# Fitting a nanobody to a DUF2624 protein

The starting design is a 121-residue nanobody that rests its three CDR loops and part of its framework against a DUF2624 domain-containing protein from a Bacillota bacterium.

Target: MMNDMYALFISTLTPETAIKLAKKYGVNFTMEEAKIIVPFIKAHKNELKKENKAKLMAEGKKVVAPETYRKIEQLINRVM

Starting binder: QVQLVESGGGSVQAGGSLRLSCAASGVLDNALLMGWFRQAPGKQREFVAAIFVVLGITYYADSVKGRFTITRDNAKNTMYLQMDSLKPEDTAVYYCNALTFTHGDWFEDYWGQGTQVTVSS

Folding the sequences together gives this model.
């Protein structure tokens, strides 16, 4: 299950902090994009694992615009 | 293999100050949060303070807010906890902790072995 510091990270994540974190990796999300992305992350907090990557990306693709999806792919590749 | 090593613990009179350090060995470039937890004898481990590594945003437990300050030295890969106005109830083993995200392991949580802080009346 989730550890204590992970729970703190998820609970304190906001659209603002998500934008700032992504910018470190050269990816610029708008506030409108972050307001979709952050709730998606929180809704899947128990599934944010390597083995679920393909499933999460497929579900994310249904929720965000194509340009936003491409930015998410860029971010994941640069973090990883 | 990331290892966290705490230092700076010791004994001090009530009202005194101590500064804890947490040095990381290995790769912490992907740290999202770093922070401190503490555990007094016979009690559950409790959150003390955390810092969003890249953003510098800090979080504190209510019991230490205004007395403790968490900082990070970007150049040294070291986190500090400045503890002022210490009280006997701050007596505990203090543990440094880091949450990382990497492509290989995704979220991982690392703990130090702890350092004793004792505050005498």
């Amino acid at each position: 299950m989730m550890n204590d510091m992970y729970a703190l990270f998820i609970s304190t994540l906001t659209p603002e902090t998500a934008i700032k974190l992504a910018k470190k990796y050269g990816v610029n999300f708008t506030m409108e994009e972050a307001k979709i992305i952050v709730p998606f992350i929180k809704a899947h907090k128990n599934e944010l694992k390597k083995e679920n990557k393909a499933k999460l990306m497929a579900e994310g693709k249904k929720v965000v615009a194509p340009e936003t999806y491409r930015k998410i792919e860029q971010l994941i590749n640069r973090v990883m | 293999q990331v290892q966290l090593v705490e230092s700076g613990g010791g004994s001090v009179q009530a009202g005194g100050s101590l500064r804890l350090s947490c040095a990381a060995s290995g790769v912490l470039d992907n740290a999202l949060l770093m922070g401190w937890f503490r555990q007094a004898p016979g009690k559950q481990r409790e959150f003390v303070a955390a810092i969003f590594v890249v953003l510098g945003i800090t979080y504190y437990a209510d019991s230490v807010k205004g007395r403790f300050t968490i900082t990070r030295d970007n150049a040294k890969n070291t986190m500090y906890l400045q503890m002022d106005s210490l009280k006997p109830e701050d007596t505990a083993v203090y543990y440094c902790n880091a949450l990382t995200f990497t492509h290989g392991d995704w979220f991982e949580d690392y703990w130090g072995q702890g350092t004793q802080v004792t505050v005498s009346s």

Numbering is sequential along each chain, not by an antibody scheme. Binder Leu32, Leu33, Phe52, Leu99 and Phe107 gather around a hydrophobic helix face formed by target Met5, Tyr6, Leu8 and Phe9. CDR2 also reaches target Thr17, Lys20 and Lys24, while CDR3 extends to the target's Leu48 loop and C-terminal end.

All structures are predicted, and every effect comes from comparing computed interfaces rather than from measurement. Each step mutates the current lead, the best design so far.

## Around the target's first helix

Q: If you try serine in place of Ala50 and proline in place of Tyr59 in the binder, what do you anticipate for binding?

A: A large predicted decline. In the lead, these CDR2 residues touch target Met5 and Thr12 respectively; the variant cannot be placed reliably. Proline may distort the strand, though either mutation could be responsible.

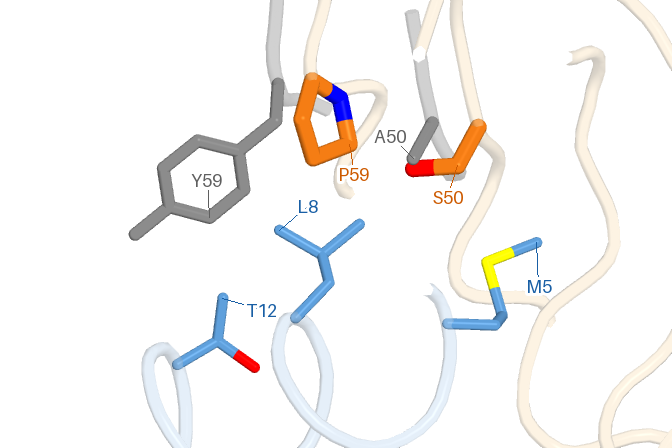
Serine in place of Ala50 and proline in place of Tyr59, with old side chains gray, new ones orange, and target Met5, Leu8 and Thr12 blue. These views use one predicted model apiece and draw its polar contacts as dashes; some don't hold up in repeat predictions, and the text doesn't count them.

Q: Claim: with serine in place of Tyr59 and tryptophan in place of Leu99, predicted binding about equals the current lead's. True or false?

A: False; it is predicted to be worse. Binder position 99 trades target Phe9 for Met2, and position 59 trades target Thr12 for Leu8. The indole may be too bulky to sit where leucine does.

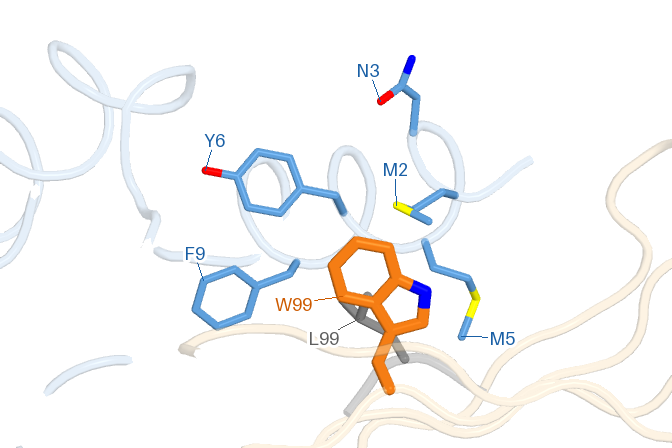
Tryptophan in place of Leu99, near target Met2, Met5, Tyr6 and Phe9.

Q: In deciding what to keep, should we expect worse binding with leucine in place of Val54 and glutamate in place of Leu99?

A: Yes, far worse in the prediction, with no dependable pose. The lead's Val54 meets target Lys24, and its Leu99 covers target Met5, Tyr6 and Phe9. Burying a carboxylate on that greasy patch is the likelier problem.

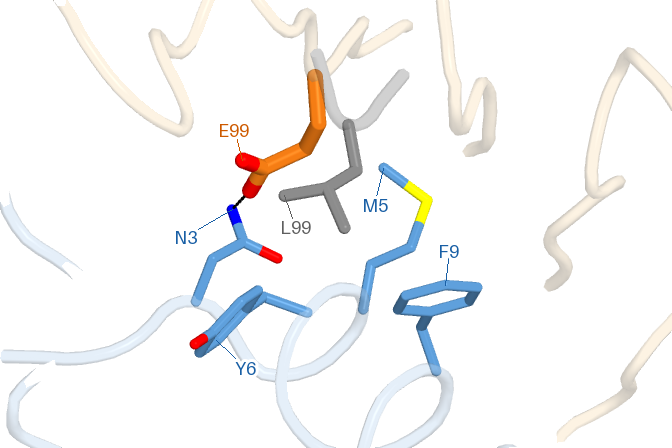
Glutamate in place of Leu99, near target Met5, Tyr6 and Phe9.

Q: What is the predicted effect on binding of isoleucine in place of Asn30 and leucine in place of Asn97?

A: Neutral, so the lead stays. Binder Ile30 settles against target Tyr25, which asparagine only grazes, and position 97 still touches target Met5. The added hydrophobic surface brings no evident net benefit.

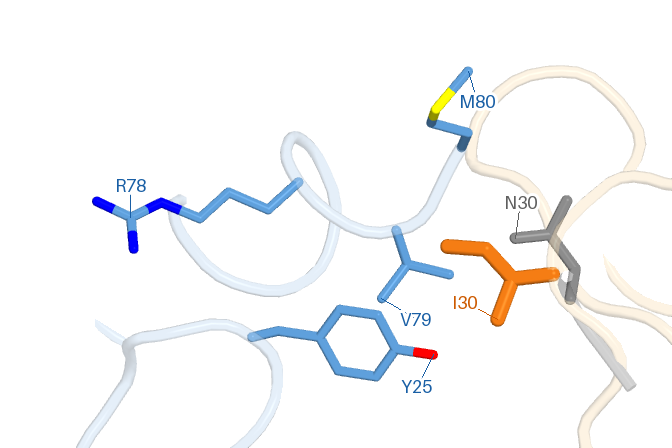
Isoleucine in place of Asn30, near target Tyr25 and Val79.

Q: What would you anticipate from methionine in place of Leu32 and tyrosine in place of Phe101?

A: A large decline in predicted binding. Binder Met32 keeps target Phe9 and adds Leu21, while binder Tyr101 keeps target Val79. These contacts do not explain the loss.

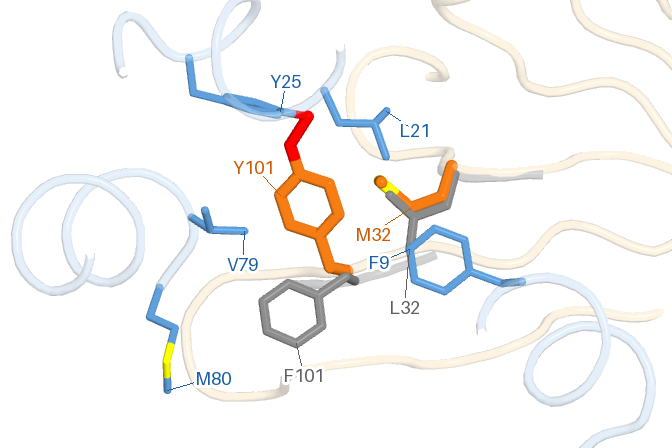
Tyrosine in place of Phe101 and methionine in place of Leu32, near target Phe9, Leu21 and Val79.

Q: True or false: glutamine in place of Leu99 with tyrosine in place of Asp109 leaves predicted binding about the same?

A: False; it is computed to be far worse. No reliable arrangement remains, whereas the lead's Leu99 covers the helix face and its Asp109 meets target Asn3. Even an uncharged polar group may suit position 99 poorly.

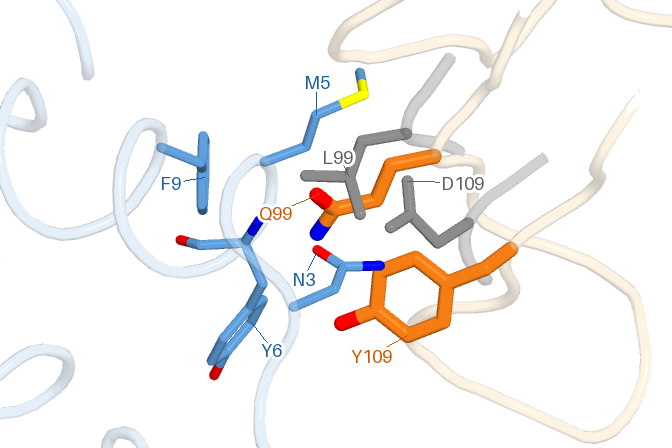
Glutamine in place of Leu99 and tyrosine in place of Asp109, near target Asn3, Met5, Tyr6 and Phe9.

Q: Should a variant with isoleucine in place of Phe52 and phenylalanine in place of Asp109 be expected to bind worse than the current lead?

A: Yes, it is predicted to. Binder Phe109 adds target Tyr6, but Ile52 loses target Phe9 and Leu99 loses target Met5. The new aromatic contact apparently cannot repay the lost packing.

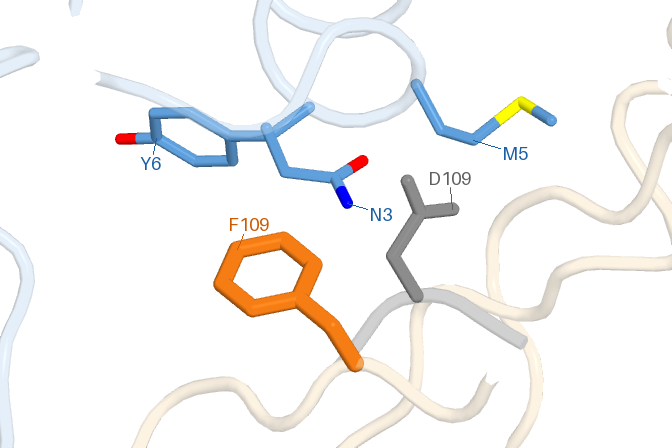
Phenylalanine in place of Asp109, near target Asn3, Met5 and Tyr6.

Q: Briefly, what is the effect of glutamine in place of Leu32 and tryptophan in place of Tyr59?

A: Strongly negative for predicted binding. The lead's contacts here are target Phe9 and Thr12 respectively, and the variant finds no convincing position. An amide may be a poor partner for the phenyl ring, or the indole may crowd its site.

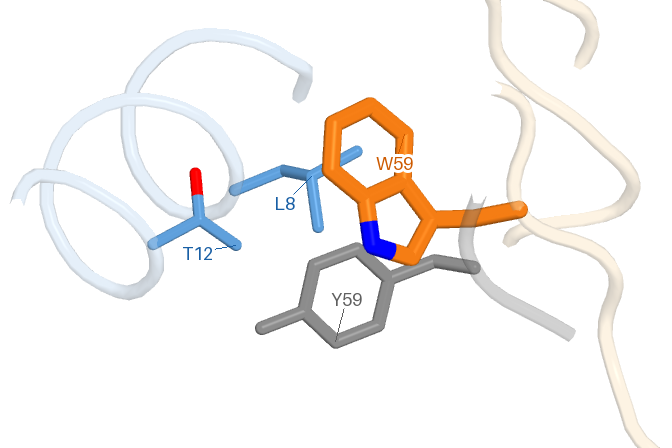
Tryptophan in place of Tyr59, near target Leu8 and Thr12.

## CDR3, CDR1 and the target's two ends

Q: If you try serine in place of Asn97 and arginine in place of His103, what do you anticipate?

A: A predicted improvement, and both mutations enter the current lead. Binder Ser97 stays on target Met5. Where histidine rests on target Met80, arginine lies along target Ile76 and Asn77 and hydrogen-bonds to the latter's backbone. Binder Arg45 and Asp109 also gain hydrogen bonds to the target backbone at Asn3 and Tyr6. Arginine's reach plausibly helps, but its share is not isolated.

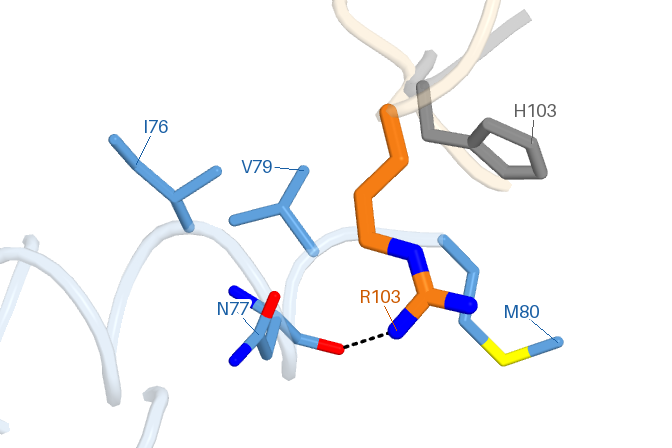
Arginine in place of His103, near target Ile76, Asn77 and Met80.

Q: Claim: isoleucine in place of Ala31 with alanine in place of Leu33 makes little difference to predicted binding. True or false?

A: False; it is predicted to bind better and becomes the current lead. Binder position 31 has no stable contact either way, and Ala33 gives up packing against target Met5, Leu8 and Phe9, only brushing Met5. However, binder Phe52 gains target Leu8, and Asp109 gains a hydrogen bond to target Met5's backbone. Trimming one side chain may let others settle.

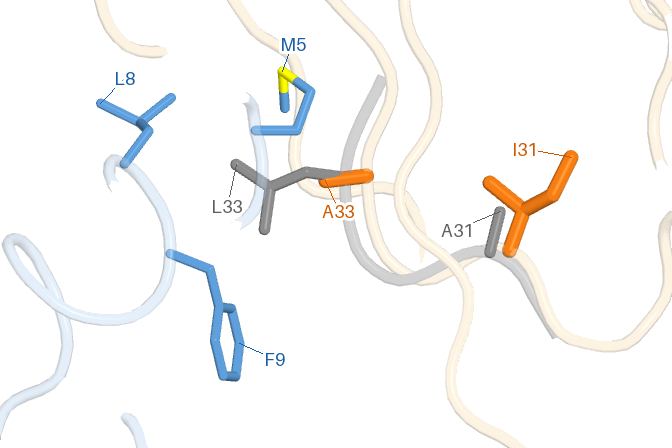
Alanine in place of Leu33 and isoleucine in place of Ala31, with target Met5, Leu8 and Phe9.

Q: In choosing what to keep, should we expect worse binding with isoleucine in place of Phe101?

A: No, the prediction is about the same, and the lead is unchanged. Isoleucine retains target Val79 and adds Met80, although binder Asp105 loses a salt bridge to target Lys50. An aromatic ring seems unnecessary here.

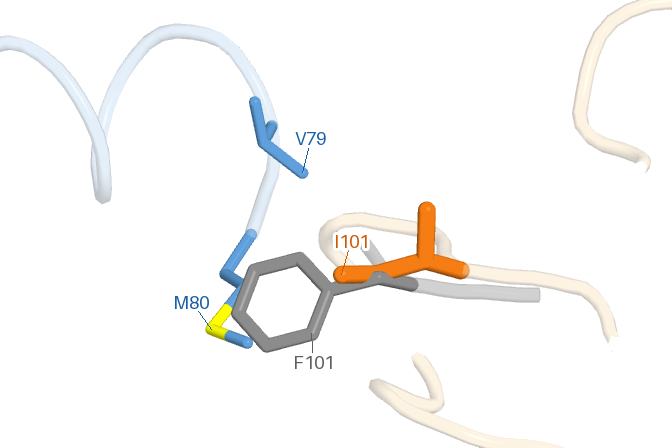
Isoleucine in place of Phe101, near target Val79 and Met80.

Q: What is the predicted effect of glutamate in place of Gly104?

A: Positive, and the mutation joins the current lead. Glycine only skims target Lys50 and Met80, whereas binder Glu104 makes a backbone hydrogen bond to target Lys53, and Phe101 gains target Ile76. Replacing flexible glycine may steady the loop, and negative charge may suit the nearby target lysines.

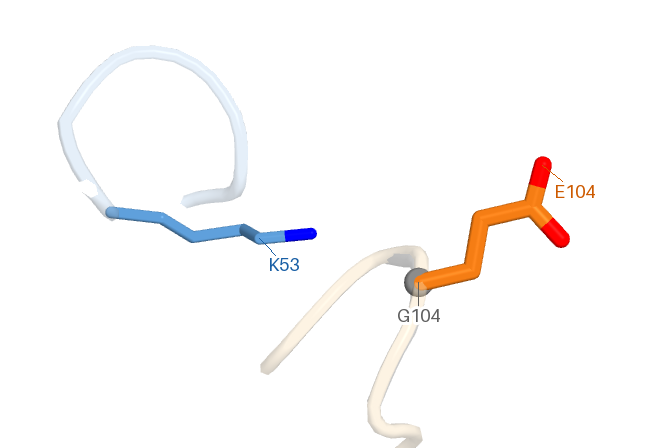
Glutamate in place of Gly104, near target Lys53.

Q: What would you anticipate from aspartate in place of Leu99 and alanine in place of Phe107?

A: A steep predicted decline, with no trustworthy pose. Both original side chains cover target Tyr6 and Phe9, and the phenylalanine also reaches target Leu48. Adding charge while removing that ring probably dismantles the hydrophobic core.

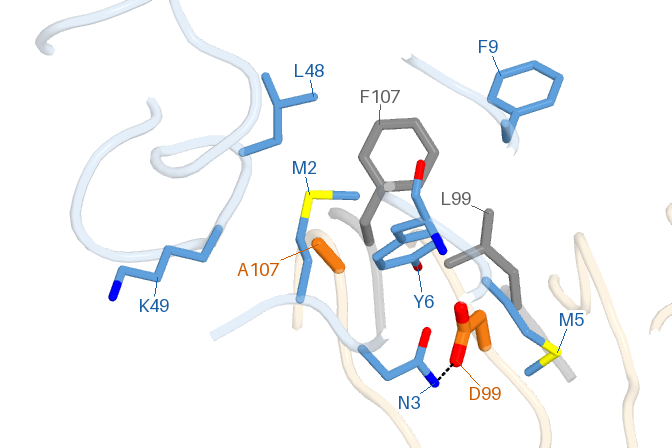
Aspartate in place of Leu99 and alanine in place of Phe107, near target Tyr6, Phe9 and Leu48.

Q: True or false: with proline in place of Asp109, predicted binding about matches the current lead's?

A: False; it is predicted to be worse. Despite the nearby negative charge of target Asp4, aspartate hydrogen-bonds to the backbone of target Met5 and Tyr6, probably capping the start of the helix. Proline cannot do this and makes no lasting contact.

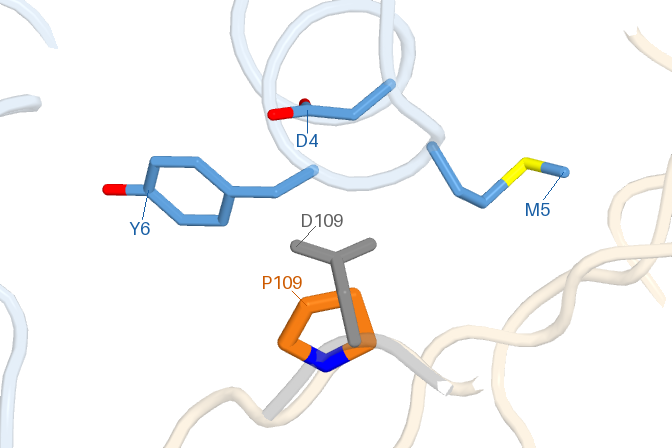
Proline in place of Asp109, near target Asp4, Met5 and Tyr6.

Q: Should we expect weaker binding with asparagine in place of Ala98 and tryptophan in place of Phe101?

A: Yes, modelled binding is weaker. Binder position 98 loses its faint touch on target Met5, and position 101 exchanges target Ile76 for Met80. Binder Arg103 and Glu104 both lose hydrogen bonds to target Lys53, suggesting a displaced loop.

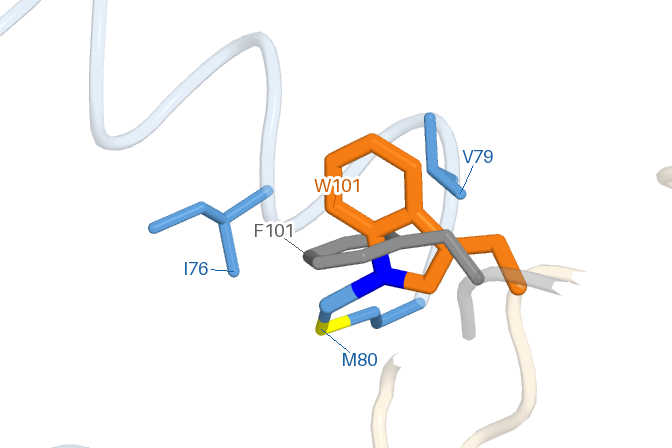
Tryptophan in place of Phe101, near target Ile76, Val79 and Met80.

Q: How do glycine in place of Leu32 and glutamate in place of Asp109 affect predicted binding?

A: Negatively. Glycine gives up target Phe9, while glutamate keeps the backbone hydrogen bond to target Met5 but not Tyr6. Lost packing and an overlong acid may both contribute.

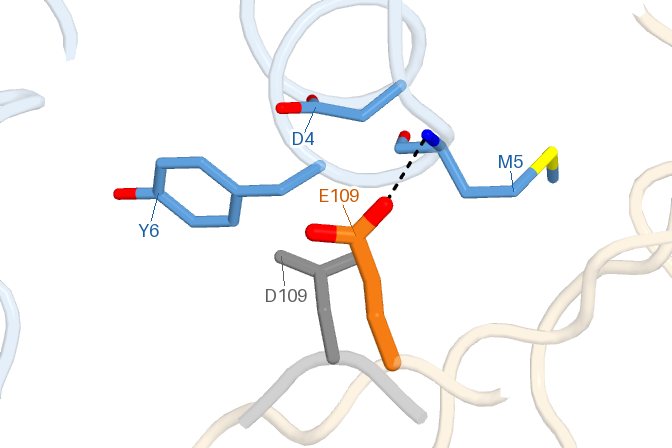
Glutamate in place of Asp109, near target Asp4, Met5 and Tyr6.

## Target Met5 and the CDR2 edge

Q: If you try alanine in place of Gly35, what do you anticipate?

A: A large predicted decline. Alanine presses on target Met5, which glycine scarcely reaches, but binder Ala50 loses that methionine and Asp109 stops packing against target Asp4. A single methyl group apparently takes space the methionine needs.

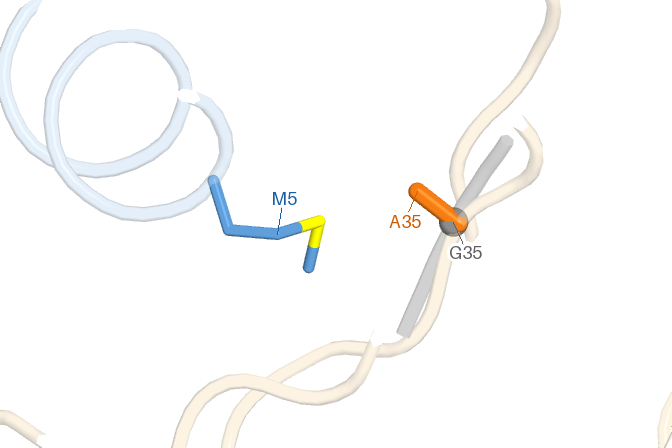
Alanine in place of Gly35, near target Met5.

Q: Claim: leucine in place of Gly35 leaves predicted binding about equal to the current lead's. True or false?

A: False; it is computed to be far worse. Leucine contacts target Met5, but binder Phe37 loses target Asp4 and Met5, and Arg45 loses its hydrogen bond to target Asn3. Crowding is again the likely cause.

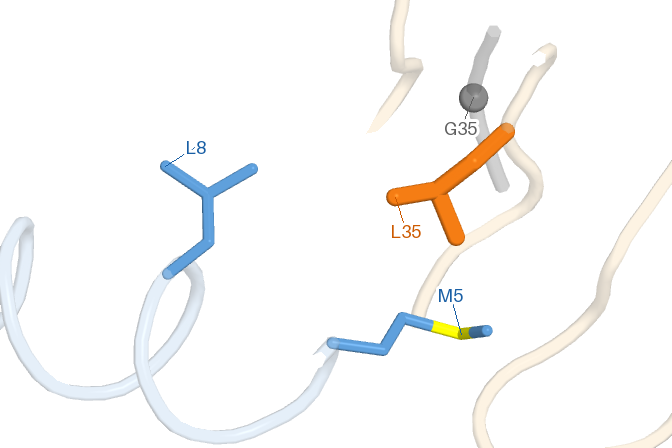
Leucine in place of Gly35, near target Met5 and Leu8.

Q: In deciding what to keep, should we expect worse binding with serine in place of Ala50 and methionine in place of Leu55?

A: Yes, the prediction is worse. Serine still meets target Met5, perhaps an unfavorable setting for a hydroxyl. Binder Met55 keeps target Thr17 and Lys20 but loses Leu21, which branched leucine may fit better.

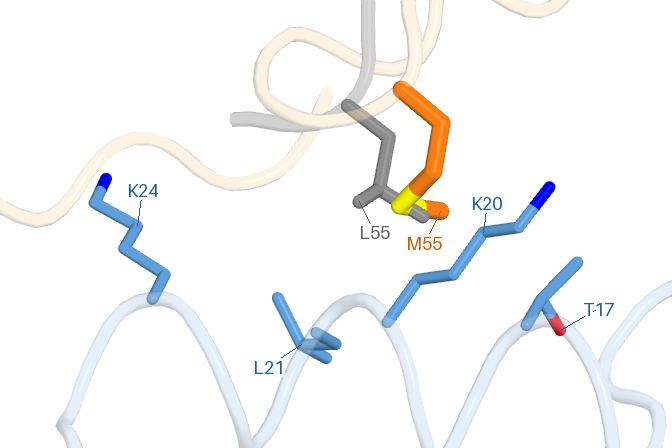
Methionine in place of Leu55, near target Thr17, Lys20 and Leu21.

## The whole interface

The best design is predicted to bind far better than the start. It carries isoleucine in place of Ala31, alanine in place of Leu33, serine in place of Asn97, arginine in place of His103 and glutamate in place of Gly104.

Final binder: QVQLVESGGGSVQAGGSLRLSCAASGVLDNILAMGWFRQAPGKQREFVAAIFVVLGITYYADSVKGRFTITRDNAKNTMYLQMDSLKPEDTAVYYCSALTFTREDWFEDYWGQGTQVTVSS

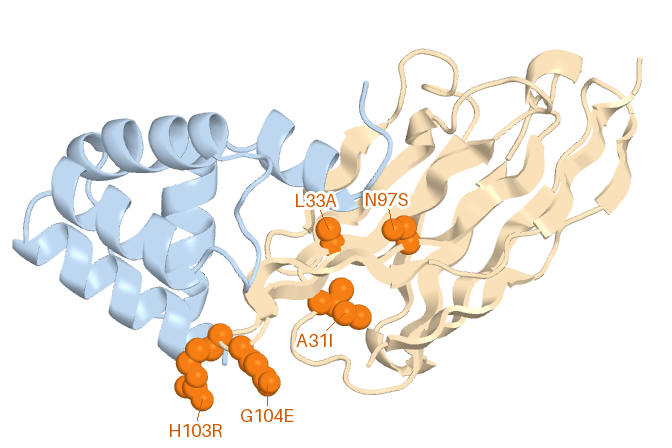
The final complex, with the target pale blue, the binder pale orange and the changed side chains as orange spheres.

The predictions favor hydrophobic cover for target Met5, Tyr6, Leu8 and Phe9, supplied by binder Leu32, Phe52, Leu99 and Phe107, although the evidence at those positions comes from paired mutations. They also favor room for target Met5: glycine at binder position 35, and probably alanines at 33 and 50.

Around that core, they favor binder Asp109 for hydrogen bonds to the helix backbone, phenylalanine or isoleucine at 101, and Glu104 beside target Lys53. Binder Arg103, introduced with Ser97, reaches the target's C-terminal helix, and the unmutated Trp106 packs broadly around target Leu48 and Lys53. The predictions argue against polar or charged residues at binder position 99, added bulk at 35, and replacing Leu32 or Asp109.